# An antibody Fv against an Acetobacteraceae DUF5666 domain-containing protein

Target sequence: MNRRDNLALLPILAGLAATPAMAQRRGPHGGLLAGSAGHEVELVAETTNVRIYLIDHGRVAAPRAGDTARLAIQEGQANRTVNLAASGDAFVAALDTPIVAGARVVVSGRMPDGHTVQGRFVMP

Starting heavy (HC) and light (LC) variable domains, each numbered sequentially: VH: EVQLQESGPGLVQPSQSLSITCTVSGFSDDDYFVHWVRQSPGKGLEWLGVILGPEFTDYNAAFISRLSISKDNSKSQVFFKMNSLQTNDTAIYFCVRESFTDFALEYWGQGTLVTVSA VL: DVLMTQTPLSLPVSLGDQASISCRSSQTLSLSPDSTYLEWYLQKPGQSPKLLIYKGSNRPSGVPDRFSGSGSGTDFTLKISRVEAADLGVYYCFQGLHDPETFGGGTKLEIK

Predicted starting complex, target first:
Amino acid sequence: MNRRDNLALLPILAGLAATPAMAQRRGPHGGLLAGSAGHEVELVAETTNVRIYLIDHGRVAAPRAGDTARLAIQEGQANRTVNLAASGDAFVAALDTPIVAGARVVVSGRMPDGHTVQGRFVMP
Amino acid sequence: EVQLQESGPGLVQPSQSLSITCTVSGFSDDDYFVHWVRQSPGKGLEWLGVILGPEFTDYNAAFISRLSISKDNSKSQVFFKMNSLQTNDTAIYFCVRESFTDFALEYWGQGTLVTVSA
Amino acid sequence: DVLMTQTPLSLPVSLGDQASISCRSSQTLSLSPDSTYLEWYLQKPGQSPKLLIYKGSNRPSGVPDRFSGSGSGTDFTLKISRVEAADLGVYYCFQGLHDPETFGGGTKLEIK
């Protein structure tokens, strides 16, 4: 059947699933990457925990001890904030509940040199 | 330089709604948290809620049924609305911008007195 | 809600004295050993509160070094090494870790 449009649609749909305009940038740990040139933040969200990496001119910059970061998470009708503490080369926190797909997330933090960084994400 | 200024009605009758506008100058391109705090003789300083652009809000559970916080598209104004005022809602109302570096309540408006009286 | 209890409620001093104000929280304000969510504010008559100390012990730019904060967990202290007339007013502690965020009841620093 020349109207085997189903076969042509399947490859097109697979190609459309990877559209660059909807794909957020990815960081060196496979998380979502955002921020301005030279001062970026990477969000790695897992089911029970979340990590934030500071990226200074393409390189991971360990947070200063005692620095904190914050997520503002909008999940439809449910909003929450999560405070993260510096631990090794990241800010870390446990999650009481997973961050749902489609949630809007704003990350706020401070580079070790004192510059602020903020990133906006839509969770895949 | 960040500056905040509240503009409110001054006098409100019981059961009416309160609307206060916070005008923010020295505005950054970044999203920022703006908090609302009130101060009354009976309860001292009370945290009411917070907004982060574009649409994140979080409210003190004690006020959530009658409070809404919003901001305009230019991000230069934050709006505070509280319904069903009673006399114990008489207070000075502040808008406060949080520091990005340390998340402290660093930039306070001058406050606006709201008196709830018949 | 996290209860923030300040003592004393009123602290009379002479100019030049050291002053010490206590704040206790009903829950820990430490997210980690180096991450304390405790702030101190001074409100002078007719003015808005002004930030003096954040994260338990840090002074923002422009706050004199005669102000020092200390403590961790649930027990915190603000010290003023040499009280000046400009230091008179009401001091509040504040926590922003637990929802809702809460203030202490205040400590009035005043001349004997």
């Amino acid at each position: 059947m020349n109207r085997r449009d189903n076969l042509a649609l399947l490859p097109i749909l697979a190609g459309l699933a990877a559209t660059p305009a909807m794909a957020q940038r990815r960081g060196p740990h496979g998380g979502l990457l955002a921020g301005s040139a030279g001062h970026e933040v990477e969000l790695v969200a897992e089911t029970t925990n979340v990590r934030i990496y500071l990226i200074d001119h393409g390189r991971v910059a360990a947070p200063r001890a005692g620095d904190t970061a914050r997520l503002a998470i909008q999940e439809g009708q449910a909003n929450r904030t999560v405070n993260l503490a510096a631990s090794g080369d990241a800010f870390v926190a446990a999650l009481d509940t997973p961050i749902v797909a489609g949630a809007r997330v704003v990350v706020s933090g401070r580079m070790p040199d004192g510059h602020t960084v903020q990133g906006r994400f839509v969770m895949p | 330089e960040v500056q905040l200024q509240e503009s409110g009605p001054g006098l409100v009758q019981p059961s009416q709604s309160l609307s206060i506008t916070c005008t923010v100058s020295g505005f950054s391109d970044d999203d920022y948290f703006v908090h609302w705090v009130r101060q009354s003789p009976g309860k001292g300083l009370e945290w009411l809620g917070v907004i982060l652009g574009p649409e994140f809000t979080d409210y003190n559970a004690a006020f959530i049924s009658r409070l809404s916080i919003s901001k305009d598209n230019s991000k230069s104004q934050v709006f505070f609305k509280m319904n069903s005022l009673q006399t114990n809602d008489t207070a000075i109302y502040f808008c406060v911008r949080e520091s990005f570096t340390d998340f402290a309540l660093e930039y306070w408006g001058q406050g606006t007195l709201v008196t709830v009286s018949a | 809600d996290v209860l923030m209890t300040q003592t004393p409620l009123s602290l009379p001093v002479s100019l030049g004295d050291q002053a010490s104000i206590s704040c206790r929280s009903s829950q820990t304000l430490s997210l980690s050993p180096d991450s304390t969510y405790l702030e101190w504010y001074l409100q002078k008559p007719g003015q808005s509160p002004k930030l003096l100390i954040y994260k338990g012990s840090n002074r923002p730019s422009g706050v004199p070094d005669r102000f020092s904060g200390s403590g961790s967990g649930t027990d915190f202290t603000l010290k003023i090494s040499r009280v000046e007339a400009a230091d008179l007013g009401v001091y509040y502690c504040f926590q922003g870790l637990h929802d809702p965020e809460t203030f202490g009841g205040g400590t009035k620093l005043e001349i004997k």

All structures and binding outcomes here were computed rather than measured.

## 1. HC D31S

HC D31S, in CDR-H1, ranked worse than the starting design and was dropped. The aspartate had formed a salt bridge with target R120 and a backbone hydrogen bond to target Q118. With serine, the complex could not be modelled reliably, perhaps because a neutral side chain cannot replace that charge pairing.

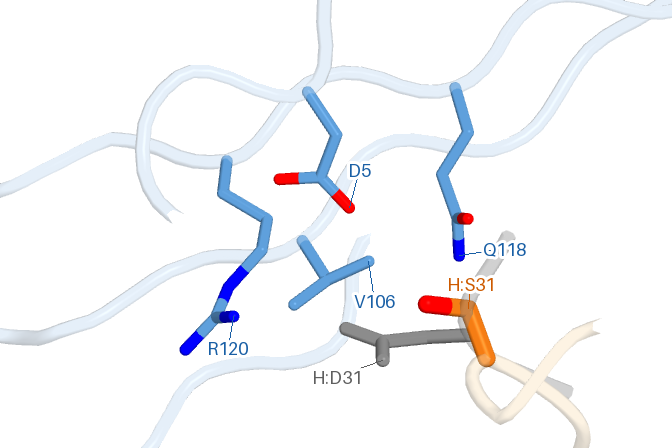
HC D31S near target Q118 and R120, with the old side chain gray, the new one orange and target residues blue. Each close-up shows one of several predicted models, with close polar atoms joined by dashes; the discussion ignores those that don't recur across predictions.

## 2. HC G53Y

HC G53Y scored above the starting design and became the current lead. This CDR-H2 glycine had only grazed target R120, whereas tyrosine packed against target V106, plausibly covering hydrophobic surface. Elsewhere, HC F103 gained contact with target T68, HC F33 lost target A72, and LC K55 moved its hydrogen bond from target T68 to the G66 backbone.

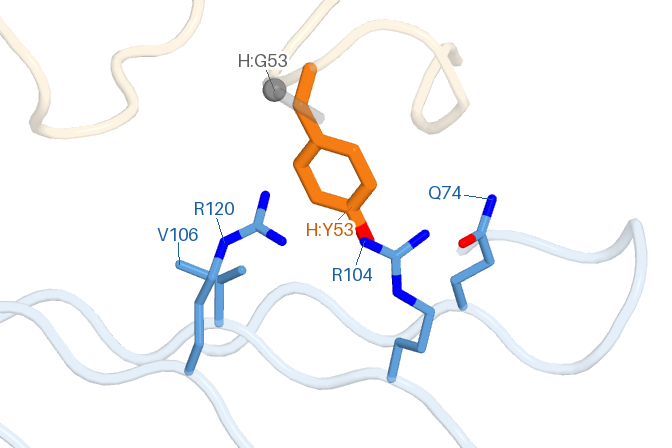
HC G53Y with target Q74, R104, V106 and R120.

## 3. LC L97G

LC L97G was predicted to be severely damaging and was discarded. The CDR-L3 leucine had only brushed target N83, yet the variant had no dependable binding orientation. So light a contact does not explain the loss; glycine may have loosened the loop.

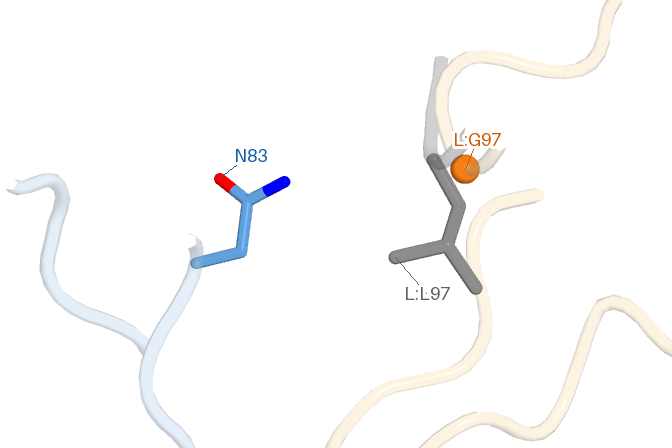
LC L97G laid onto the earlier design's pose, beside target N83.

## 4. HC F56L

Predicted affinity was far lower with HC F56L, so phenylalanine stayed. Its ring, in CDR-H2, had rested against target A72, I73, N79 and T81, while the leucine variant could not be placed with confidence. Leucine is also hydrophobic, which suggests that this stretch of strands needs the breadth of a flat ring.

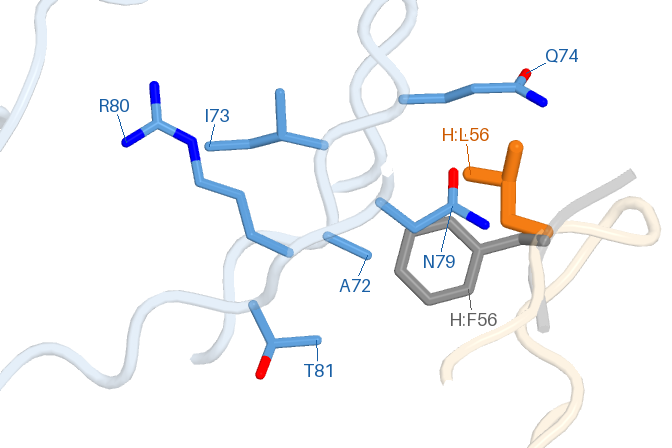
HC F56L among target A72, I73, N79 and T81.

## 5. HC Y53L

HC Y53L ranked far worse than the current lead and was set aside. The tyrosine had packed on target V106, and with leucine the modelled arrangement became uncertain. Hydrophobicity alone apparently could not stand in for the ring and its hydroxyl.

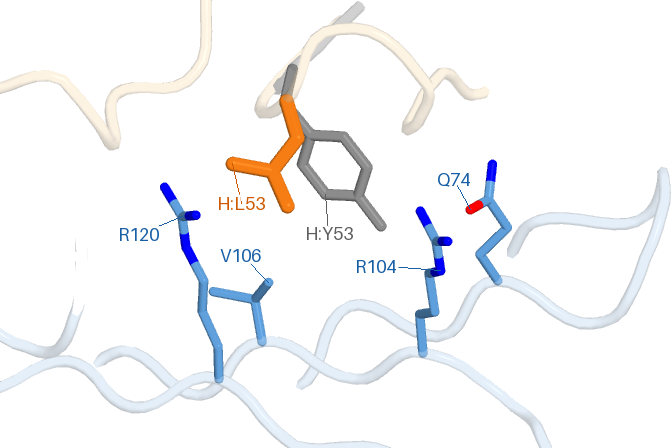
HC Y53L near target V106 and R104.

## 6. LC G96Y

LC G96Y, in CDR-L3, was far inferior by the score and was not kept. Glycine had made only marginal contact with target N83, and the variant yielded no trustworthy complex. The contacts leave the cause open, though a large ring may have crowded the loop.

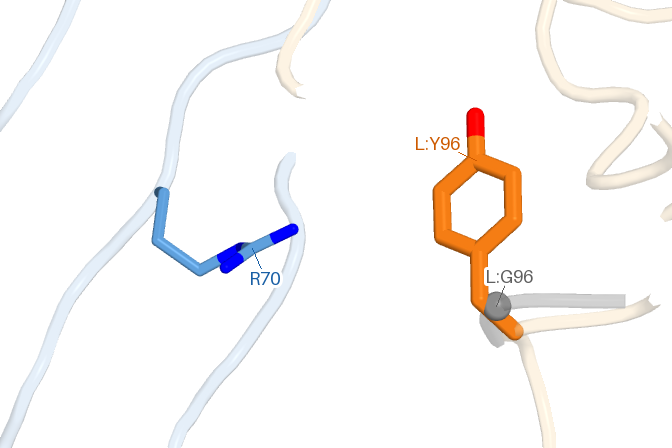
LC G96Y laid onto the earlier design's pose, with target R70.

## 7. LC L31D

LC L31D scored far below the current lead, which stood. This CDR-L1 leucine had packed against target N83; with aspartate, no convincing binding mode emerged. The substitution probably traded nonpolar contact for a charge that is costly to shield from water.

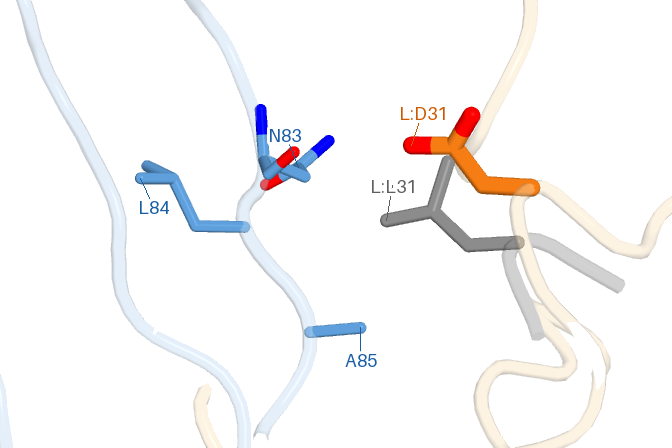
LC L31D laid onto the earlier design's pose, near target N83, L84 and A85.

## 8. HC Y53V

For HC Y53V, predicted affinity was much lower, and tyrosine was retained. The contact with target V106 gave way to an unreliable model. Like leucine, valine lacks tyrosine's reach and polar tip, which may account for their similar outcomes.

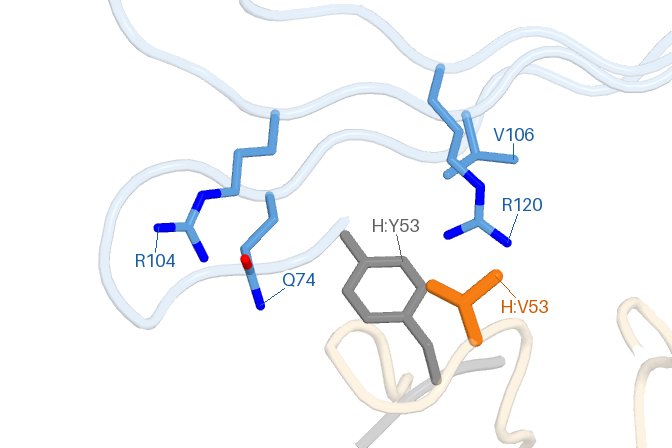
HC Y53V with target V106 and R120.

## 9. LC S35L

LC S35L ranked much worse and was rejected. The CDR-L1 serine had sat at the edge of contact with target G66, D67, T68 and A85, and the variant's position on the target was left in doubt. A bulky nonpolar group may fit poorly beside this largely polar patch.

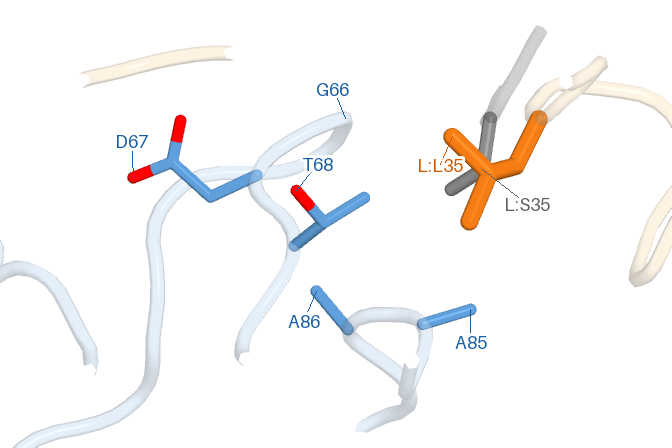
LC S35L beside target G66, D67, T68 and A85.

## 10. LC Y37M

LC Y37M was predicted to be advantageous and was carried forward with HC G53Y. The CDR-L1 tyrosine had packed on target T68 and N83, while methionine only skimmed T68.

The benefit may have come from a slimmer, flexible side chain letting its neighbors settle. LC L31 gained packing on target T68, LC S35 hydrogen-bonded to the target G66 backbone, and LC K55 regained its hydrogen bond to T68. Against that, HC F103 lost contact with T68, and LC K55 lost a salt bridge with target D67.

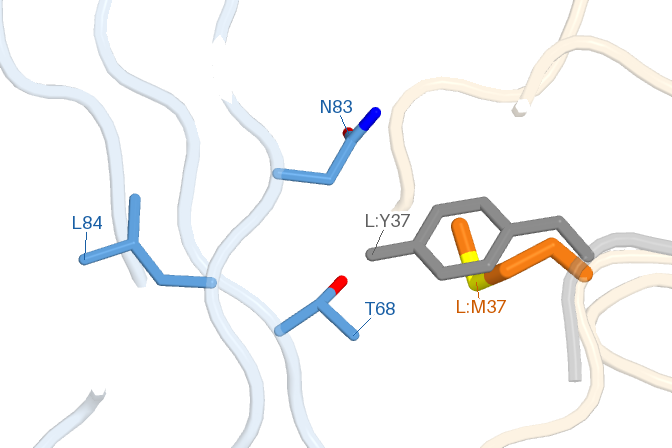
LC Y37M near target T68 and N83.

## 11. HC D58L

HC D58L scored far above the current lead and replaced it. The CDR-H2 aspartate had made no lasting contact with the target, whereas leucine packed against target N79. HC E55 lost a backbone hydrogen bond to target Q74. The gain may reflect the new packing, the removal of a charge with no target partner, or both.

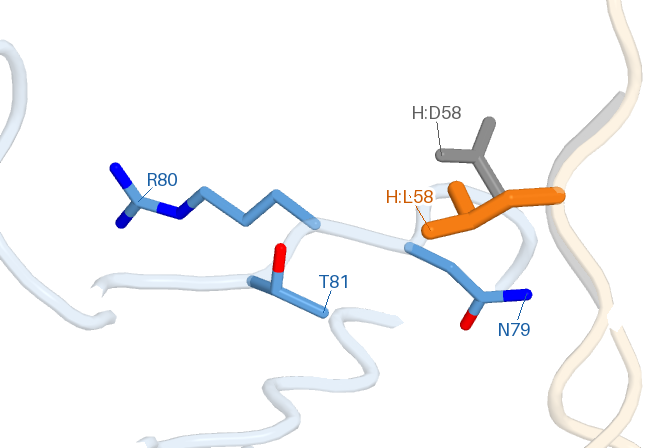
HC D58L beside target N79, R80 and T81.

## 12. HC D31E

HC D31E was predicted to be tolerated, scoring about level with the current lead, which was unchanged. Glutamate preserved the salt bridge with target R120 and the backbone hydrogen bond to target Q118, and added packing on R120. Set beside the serine variant, this suggested that charge mattered more than length.

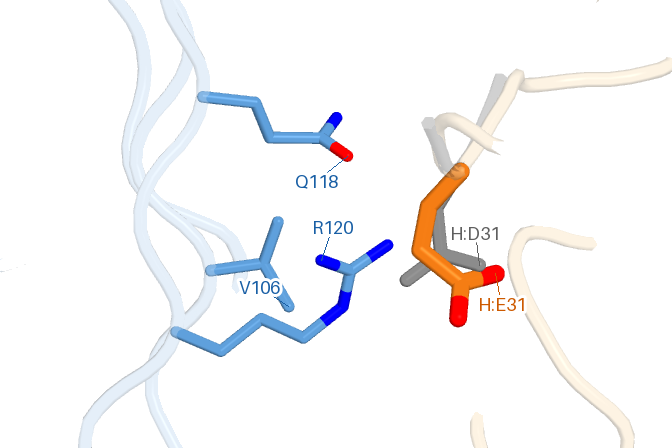
HC D31E with target Q118 and R120.

## 13. HC T101S

HC T101S left predicted affinity essentially unchanged and was not adopted. The CDR-H3 threonine had packed on target R110 and T116. Serine lost T116 but stayed against R110 and hydrogen-bonded to it, so the changes may have cancelled out.

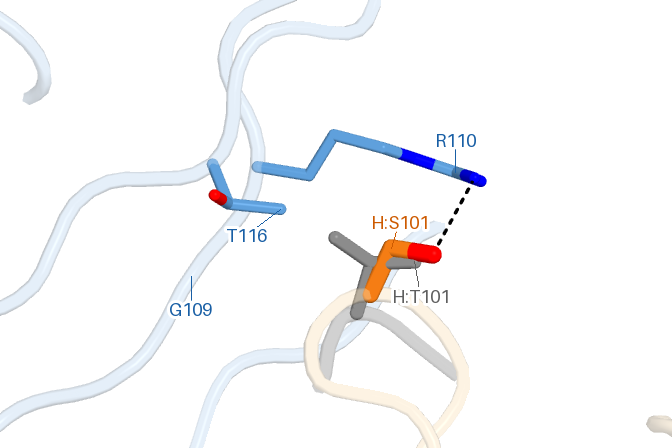
HC T101S near target R110 and T116.

## 14. HC Y53I

HC Y53I was markedly inferior by the score and was discarded. In the current lead, the tyrosine now hydrogen-bonded to target Q74 and packed on Q74 and R104. Isoleucine lay against target R120 instead, and HC E55's recovered backbone hydrogen bond to Q74 did not compensate. All the aliphatic replacements had fared poorly, consistent with a preference for a long aromatic side chain with a polar tip.

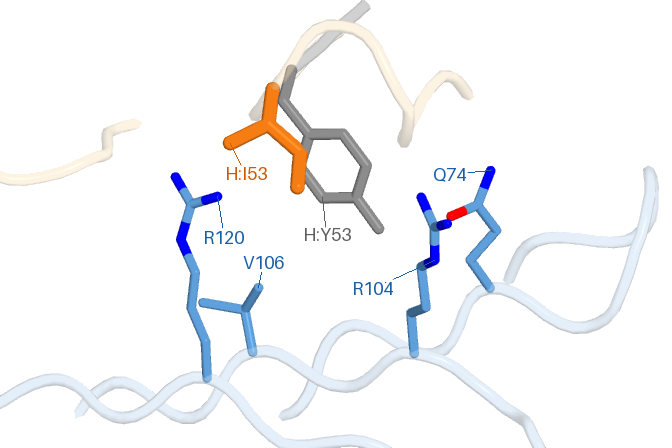
HC Y53I among target Q74, R104, V106 and R120.

## The resulting design

The best design combined HC G53Y, LC Y37M and HC D58L. It ranked far better than the start, with a confidently modelled interface.

Final sequences: VH: EVQLQESGPGLVQPSQSLSITCTVSGFSDDDYFVHWVRQSPGKGLEWLGVILYPEFTLYNAAFISRLSISKDNSKSQVFFKMNSLQTNDTAIYFCVRESFTDFALEYWGQGTLVTVSA VL: DVLMTQTPLSLPVSLGDQASISCRSSQTLSLSPDSTMLEWYLQKPGQSPKLLIYKGSNRPSGVPDRFSGSGSGTDFTLKISRVEAADLGVYYCFQGLHDPETFGGGTKLEIK

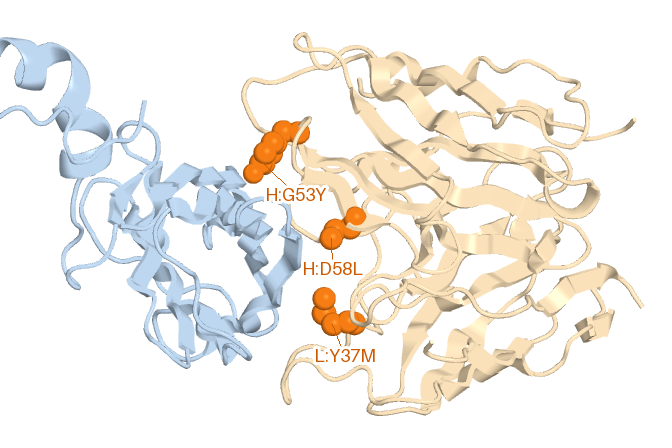
The final complex, with the target pale blue, the binder pale orange and the substituted side chains as orange spheres.

## What the predictions favored

The target offered an arginine-rich face of strands, and the predictions favored meeting it with acids and aromatic rings. HC 31 accepted either aspartate or glutamate opposite target R120. HC E55, E98 and D102 paired with target R104, R70 and R110, respectively, although none was varied.

CDR-H2 did best with tyrosine at HC 53 against target Q74 and R104, phenylalanine at HC 56 across target A72, I73 and N79 to T81, and leucine at HC 58 on target N79. HC F33, L52, F100 and F103 supplied further packing but went untested. Threonine or serine served at HC 101, beside target R110.

Around target G66, T68 and N83, the predictions favored nonpolar leucine at LC 31, small polar serine at LC 35 and flexible methionine at LC 37. They argued against removing the charge at HC 31, replacing the rings at HC 53 or 56 with aliphatic groups, placing an acid at LC 31, adding bulk at LC 35 or 96, and trimming LC L97 to glycine.